# Fitting a helical minibinder to an NmrA family protein

How do you cover a greasy surface that is dotted with charges? That is the problem posed by this site on an NmrA family protein from Paenibacillus. Its helices and strands offer leucines, isoleucines and phenylalanines to bury, but among them sit acidic and basic groups that need either water or a polar partner.

The target sequence, possibly one domain of the protein: MSIVITGANGRLGSLIIQELLHHVSPDQIVACVRRMESGKSWEDQGITVRFCNYDEPASLEKAFVGASRLLFISSPHPDDTVRMRQHAHVIEAAKKANVGHIFYTSFAFPEHSDISLTHLHLATEHAIRTTGIPYTFLRNGLYMDFIEALDVNASILTGNLRIHPGSWKFNAVTRSDLGAVHRGSIIR

The starting minibinder, 94 residues long: NAEEIMEIARKFFEEFAKEAEKHLSDEAAEEAEAAYQRVKRMMEEIMREMEEENDDRGEDERFLDRIIVIMVFMAFFFQFFRFAKELRRKERRQ

This is the structural model for those sequences.
């Protein structure tokens, strides 16, 4: 039984693996890296390292073999068109590998947002839903609540983050059946 | 087990609340406390929904699912706290 983690060397991925190691055996973790030599620190800790190139779908298919769980950390690519293509590759590889459950690091969306950032994550969530694989969307909304508390509007945040003033929601998990006509939880 | 996992998460978030009081203004620390309570509530809701689903997975698989959820939200909070400290530091230099 294993969890395959994309983006293992990123800020979020490395934090998650470091915390997981306090509670699960290292041999349950597979770290996906873009270069095998960058995974040496993980290997020294007993973690399986696999090569993943988001632009080479076959590498993803091989990396996801035997995954009972996939933790899909969103692509860090600065170009949203490239990010969408990379996300499609990951999702298709997860389907081909018959991954048992997909956990996706998403963002909380304001209900009235027209921000392009929300389009990427909504499209990714929709694509995951169509696979028929059980899933959990882990939406991060903490930045918006904090920025509002500091009385900082989007323009003061110097263009690094575009936000709408408004209500933000942490969202519930949604899951679909393992090949049956069962409905999972609703995203809120 | 699941109770042990939630206790670890609770203690972790309480430690971050204390650090927020040391490094943030009183107003920002109060909002960080509120954010923690919202994260805690969301984690509890997700865990409840996962238990309500008809799932014949074994106990070890359920444990893995729960710990993944908790670790991801802890990592979100780590990033949030670092972001808040960096924003605060930039404001002081202006």

Every structure and outcome here comes from a computer prediction, and nothing is measured in a lab. Each variant applies one or two swaps to the running best and is compared with it.

## 1. Arg57Ser and Glu61Ile

Binder Arg57, in a loop, hydrogen-bonds to target His101 but lies near the like-charged target Arg69. Binder Glu61, on helix 3, rests against target Met1. Swapping both is predicted to diminish binding sharply.

No reliable bound arrangement emerges. Losing the hydrogen bond may matter, but this variant cannot separate the swaps.

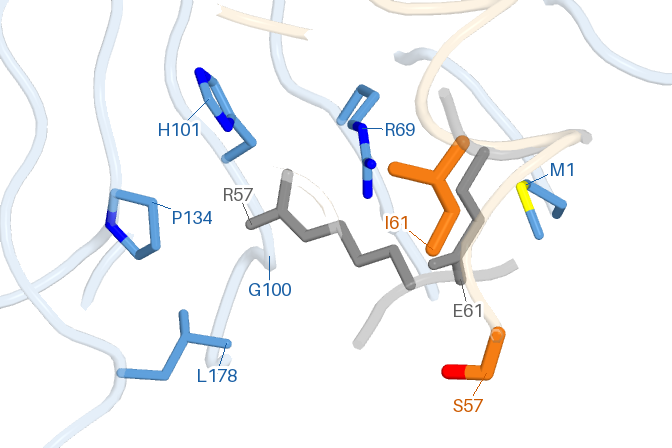
Arg57Ser and Glu61Ile overlaid on the earlier pose, with old side chains gray, new ones orange, and target residues including Met1, Arg69 and His101 blue. In every panel, a dashed line is a polar contact in that particular model; some don't hold up in repeat predictions, and the text doesn't count them.

## 2. Glu61Asn

Now binder Glu61, the neighbor of target Met1, changes alone. Computed binding goes down steeply, and the binder again cannot be placed with confidence. Asparagine is shorter and neutral, so this position may need glutamate's reach, or its negative charge near target Arg69.

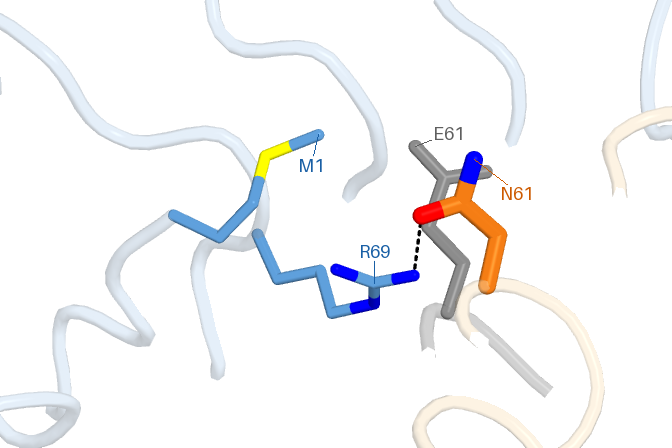
Glu61Asn beside target Met1 and Arg69.

## 3. Glu49Ile and Ile68Leu

Binder Glu49, on helix 2, has no lasting target contact, while Ile68, on helix 3, nestles against target Ile3, Arg69 and Phe103. Predicted binding is greatly reduced.

The binder's position becomes uncertain. Leucine branches differently from isoleucine and could fit these strands poorly, though the lost glutamate may also contribute.

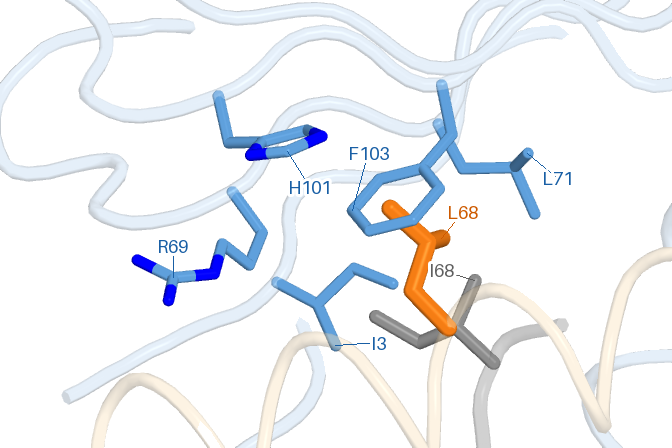
Ile68Leu overlaid on the earlier pose, among target Ile3, Arg69 and Phe103.

## 4. Glu53Gln and Phe76Gln

On the binder's helix 2, Glu53 grazes target Arg175. On helix 3, Phe76 lies against target Leu12, Thr105, Leu138 and Asn140. With glutamine at both positions, computed binding goes down.

Gln53 meets target Thr174, and Gln76 keeps only Leu12 and Asn140. Removing the ring plausibly costs nonpolar packing, despite added contacts along helix 2, but either swap could be responsible.

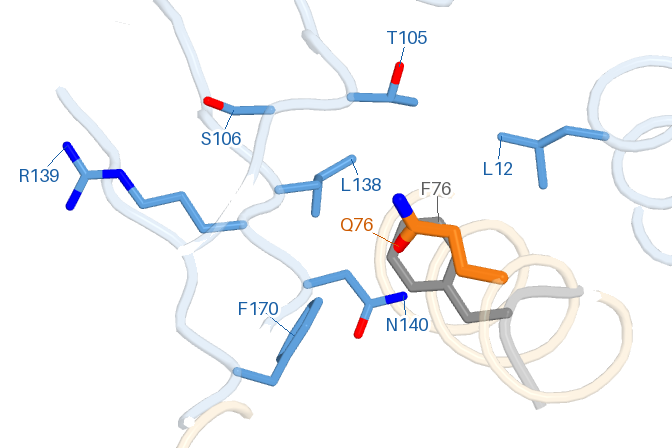
Phe76Gln with target Leu12, Thr105, Leu138 and Asn140.

## 5. Asp55Glu

Binder Asp55, a loop residue with no regular partner on the target, grows by one methylene. The swap is predicted to boost binding, and this variant becomes the running best.

Glu55 finds no regular partner either. However, the binder shifts and its Met50 gains contact with target Thr136, so the benefit is probably indirect.

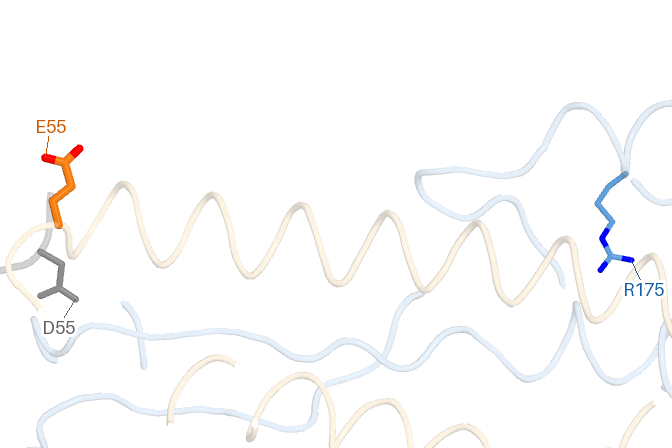
Asp55Glu shown with target Arg175.

## 6. Met50Ile and Arg88Ala

Binder Met50 reaches from helix 2 to target Phe103 and Thr136, whereas Arg88, on helix 3, has no consistent contact. Predicted binding is reduced.

The binder moves, and Ile50 only brushes target Thr174. The lost methionine packing is the likelier cause, although the pair does not establish that.

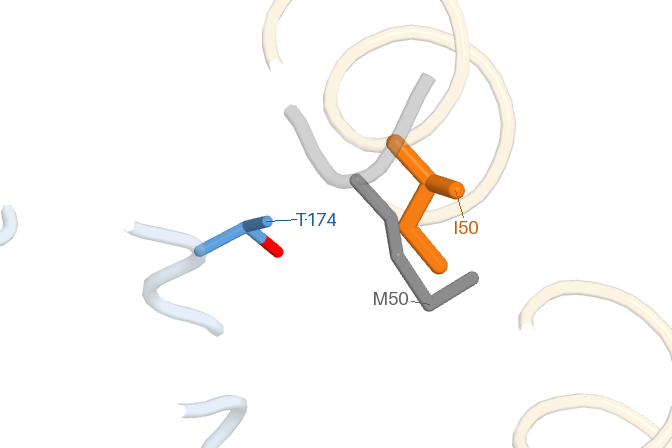
Met50Ile near target Thr174, with the old binder overlaid on the new pose.

## 7. Met42Thr and Gln79Leu

Binder Met42, on helix 2, leans on target Phe170, and Gln79, on helix 3, skims target Arg11 and Leu12. Computed binding goes down a long way.

There is no dependable pose to explain why. One swap removes a nonpolar side chain and the other introduces one beside an arginine, so both are suspects.

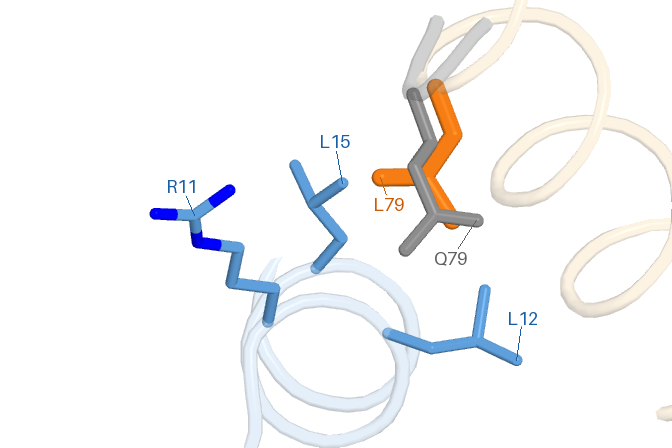
Gln79Leu overlaid on the earlier pose, with target Arg11, Leu12 and Leu15.

## 8. Met50Ile

This time binder Met50, lying across target Phe103 and Thr136, is swapped by itself. The change is predicted to diminish binding.

Ile50 again just grazes target Thr174, and new contacts from binder Glu53 to target Thr174 and Ser176 do not make up the difference. Both side chains are hydrophobic, so methionine's length and flexibility probably matter.

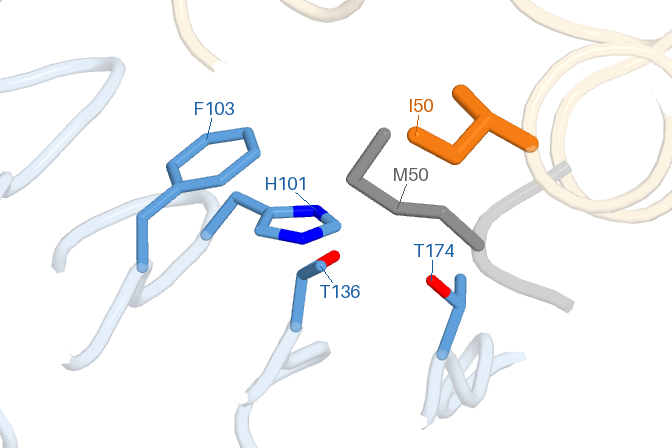
Met50Ile with target Phe103, Thr136 and Thr174.

## 9. Ile67Ala

Binder Ile67, on helix 3, sits against target Leu20 and His23. Trimming it to alanine leaves predicted binding essentially unchanged, and the swap is not kept.

Ala67 retains only a light touch on Leu20. As the binder resettles, some packing is lost elsewhere, but its Arg38 and Met42 reach target Leu178, which may compensate.

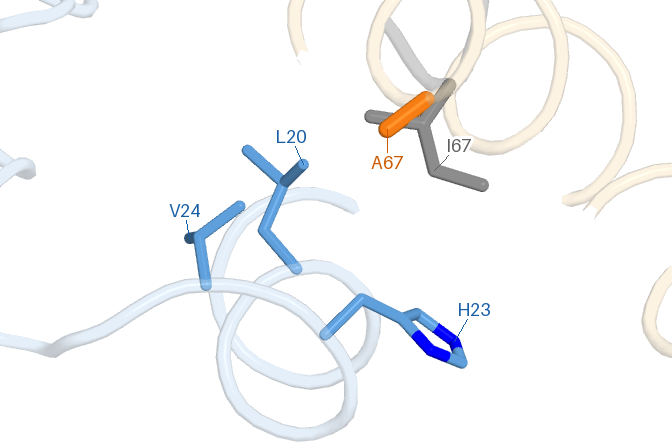
Ile67Ala beside target Leu20, His23 and Val24.

## 10. Leu24Val and Leu64Asp

Binder Leu24, in a loop, contacts target Leu150, while Leu64, on helix 3, contacts target Met1 and Arg69. Predicted binding is severely reduced.

The complex has no trustworthy arrangement. Aspartate might seem a natural partner for Arg69, but putting a charge where leucine was packed could carry a heavy desolvation cost. The share due to Leu24Val is unknown.

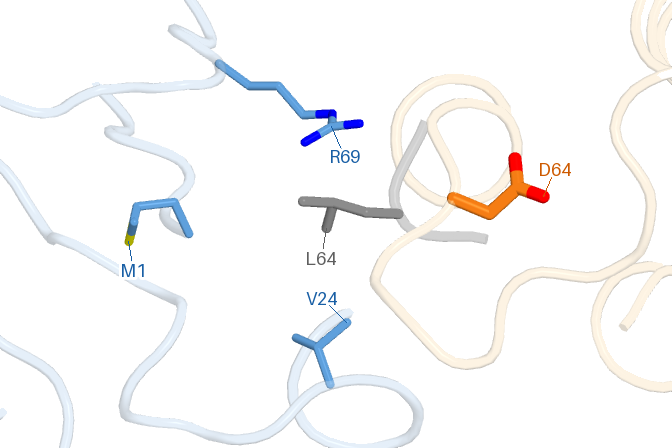
Leu64Asp with target Met1, Val24 and Arg69.

## 11. Met42Thr and Ile46Thr

Along the binder's helix 2, Met42 contacts target Phe170, and Ile46 lightly touches target Thr136, Phe137 and Leu138. Computed binding goes up, and both threonines join the running best.

Thr42 now skims target Arg139, Thr46 keeps the same faint contacts, and a shift brings binder Phe83 onto target Ile147. Smaller side chains may let the binder seat better, though neither swap can be credited alone. Since Met42Thr is tolerated here, suspicion for variant 7 leans toward Gln79Leu.

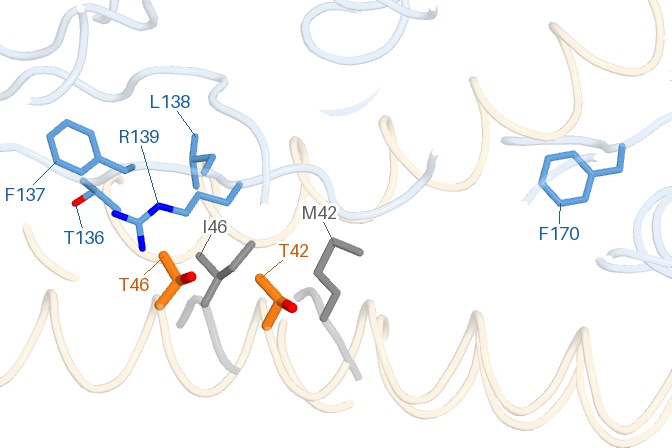
Met42Thr and Ile46Thr with target Thr136, Leu138, Arg139 and Phe170.

## 12. Phe12Arg and Phe76Gln

Binder Phe12, on helix 1, touches target Ile163, and Phe76 still covers target Leu12, Thr105, Leu138 and Asn140. With both rings replaced, predicted binding holds about level, so the running best stays.

Arg12 forms a salt bridge with target Glu19, while Gln76 gives up Thr105 and Leu138. A gain might offset a loss, or both swaps might be nearly neutral.

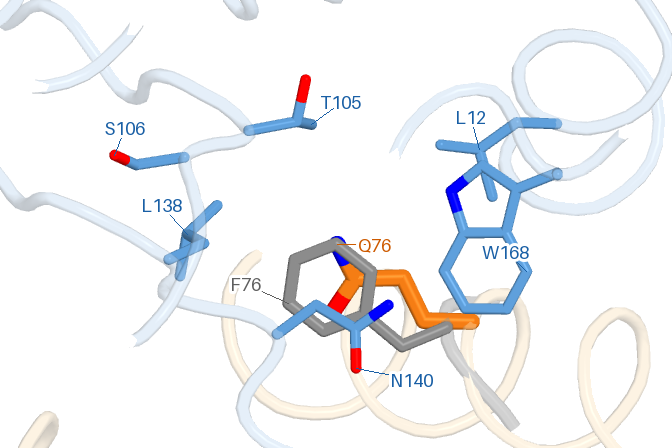
Phe76Gln near target Leu12, Leu138 and Asn140, with the old binder overlaid on the new pose.

## 13. His23Phe and Phe83Leu

The binder's own His23, on helix 1, brushes target Asn153, and its Phe83, on helix 3, rests on target Met144 and Ile147. Computed binding scarcely changes, and neither swap is carried forward.

Neither new side chain keeps a lasting contact, suggesting that these positions contribute little in this running best.

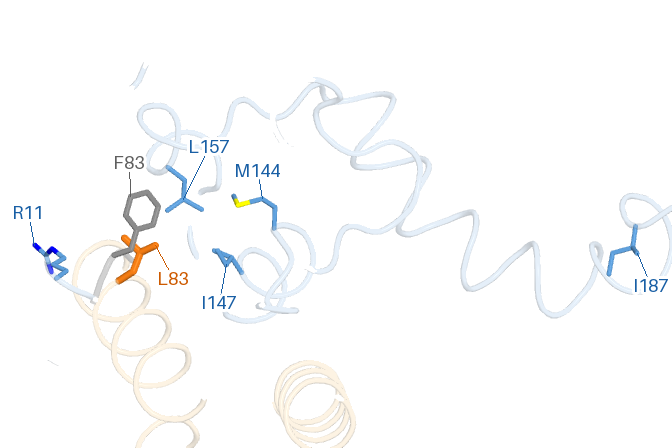
Phe83Leu with target Met144, Ile147 and Leu157.

## 14. Phe76Gln

Binder Phe76, against target Leu12, Thr105, Leu138 and Asn140, now changes alone. Predicted binding is roughly unchanged, and the running best keeps its phenylalanine.

Gln76 holds Leu12 and Asn140, while binder Phe73 picks up target Arg139 and Asn140, perhaps covering for the missing ring. The drop in variant 4 may therefore reflect Glu53Gln or the earlier sequence background.

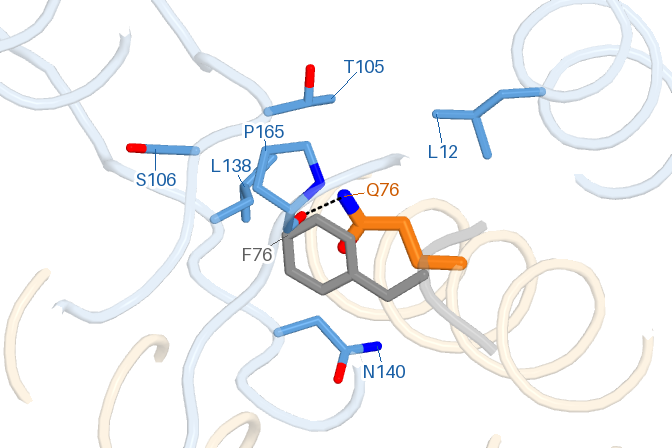
Phe76Gln among target Leu12, Thr105, Leu138 and Asn140, with the old binder overlaid on the new pose.

## 15. Ala28Asn and Ala84Ile

Binder Ala28, in a loop, contacts target Asp151, and Ala84, on helix 3, just reaches target Ile147. Predicted binding is improved, making this the running best.

Asn28 settles against target Ala149, and Ile84 grazes target Leu150 and Val152. Binder Met74 gains contact with target Glu19 as Phe83 leaves Ile147. With such modest local contacts, the benefit may come from repositioning, driven by either swap or both.

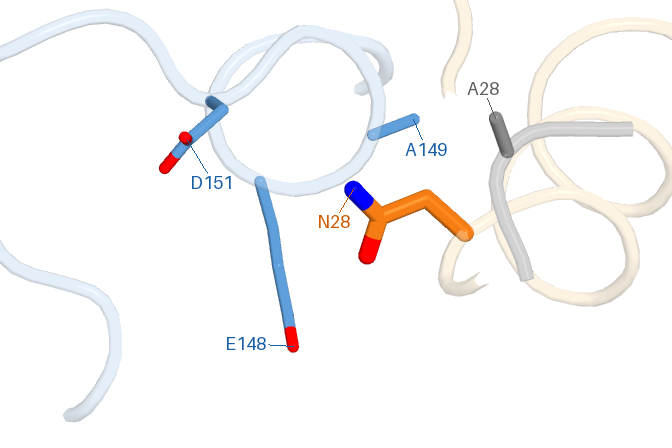
Ala28Asn near target Glu148, Ala149 and Asp151, with the old binder overlaid on the new pose.

## 16. Phe12Arg

In the current pose, binder Phe12 has no consistent target contact. Replacing it with arginine is predicted to diminish binding.

Arg12 makes a salt bridge with target Glu19 and a hydrogen bond to target His22, but the binder shifts and its Glu61 loses a salt bridge with target Arg69. That trade may be unfavorable. The same swap was tolerated in variant 12, so its effect seems to depend on the surrounding design.

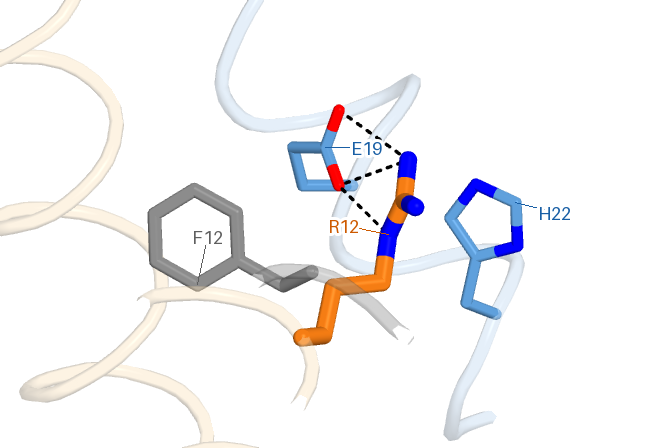
Phe12Arg beside target Glu19 and His22.

## The final design

Variant 15 is the best overall, carrying Ala28Asn, Met42Thr, Ile46Thr, Asp55Glu and Ala84Ile. Its predicted binding is greatly improved over the start, and its interface is modelled with confidence.

Its sequence: NAEEIMEIARKFFEEFAKEAEKHLSDENAEEAEAAYQRVKRTMEETMREMEEENEDRGEDERFLDRIIVIMVFMAFFFQFFRFIKELRRKERRQ

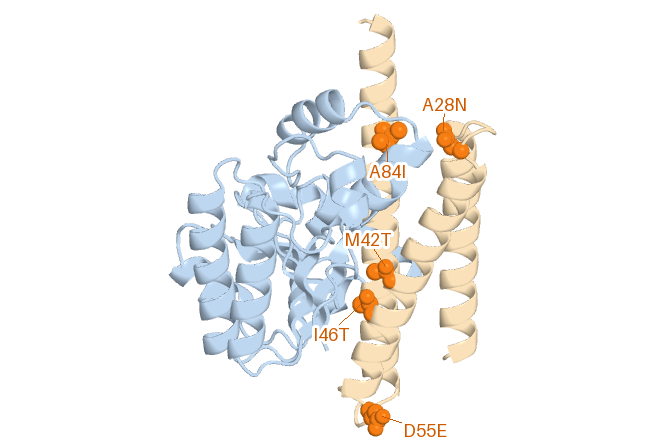
The final complex, with the target pale blue, the binder pale orange and side chains that differ from the start as orange spheres.

## What this target wants

The predictions favor a long hydrophobic face on the binder's helix 3. Ile68, Val69, Val72 and Phe73 cover the target's strands around Phe103 and Leu138, while Phe80, Phe83 and Leu87 meet its helical patch from Leu142 to Leu161. Not every contact needs bulk: Ala67, Gln76 and Leu83 are each tolerated in at least one background.

Near target Met1 and Arg69, the predictions favor glutamate at binder position 61 and, less certainly, leucine at 64 and isoleucine at 68. Binder position 50 does better with methionine's reach than with isoleucine. Salt bridges from binder Glu61 and Asp65 to target Arg69, and from binder Arg38 to target Asp145, flank the nonpolar face.

The computed gains come from positions with few direct contacts: glutamate at 55, threonines together at 42 and 46, and Asn28 with Ile84. The predictions argue against shortening and neutralizing Glu61, and they suggest caution with a charge at 64, leucine at 79, or a new salt bridge that comes at the expense of an existing one.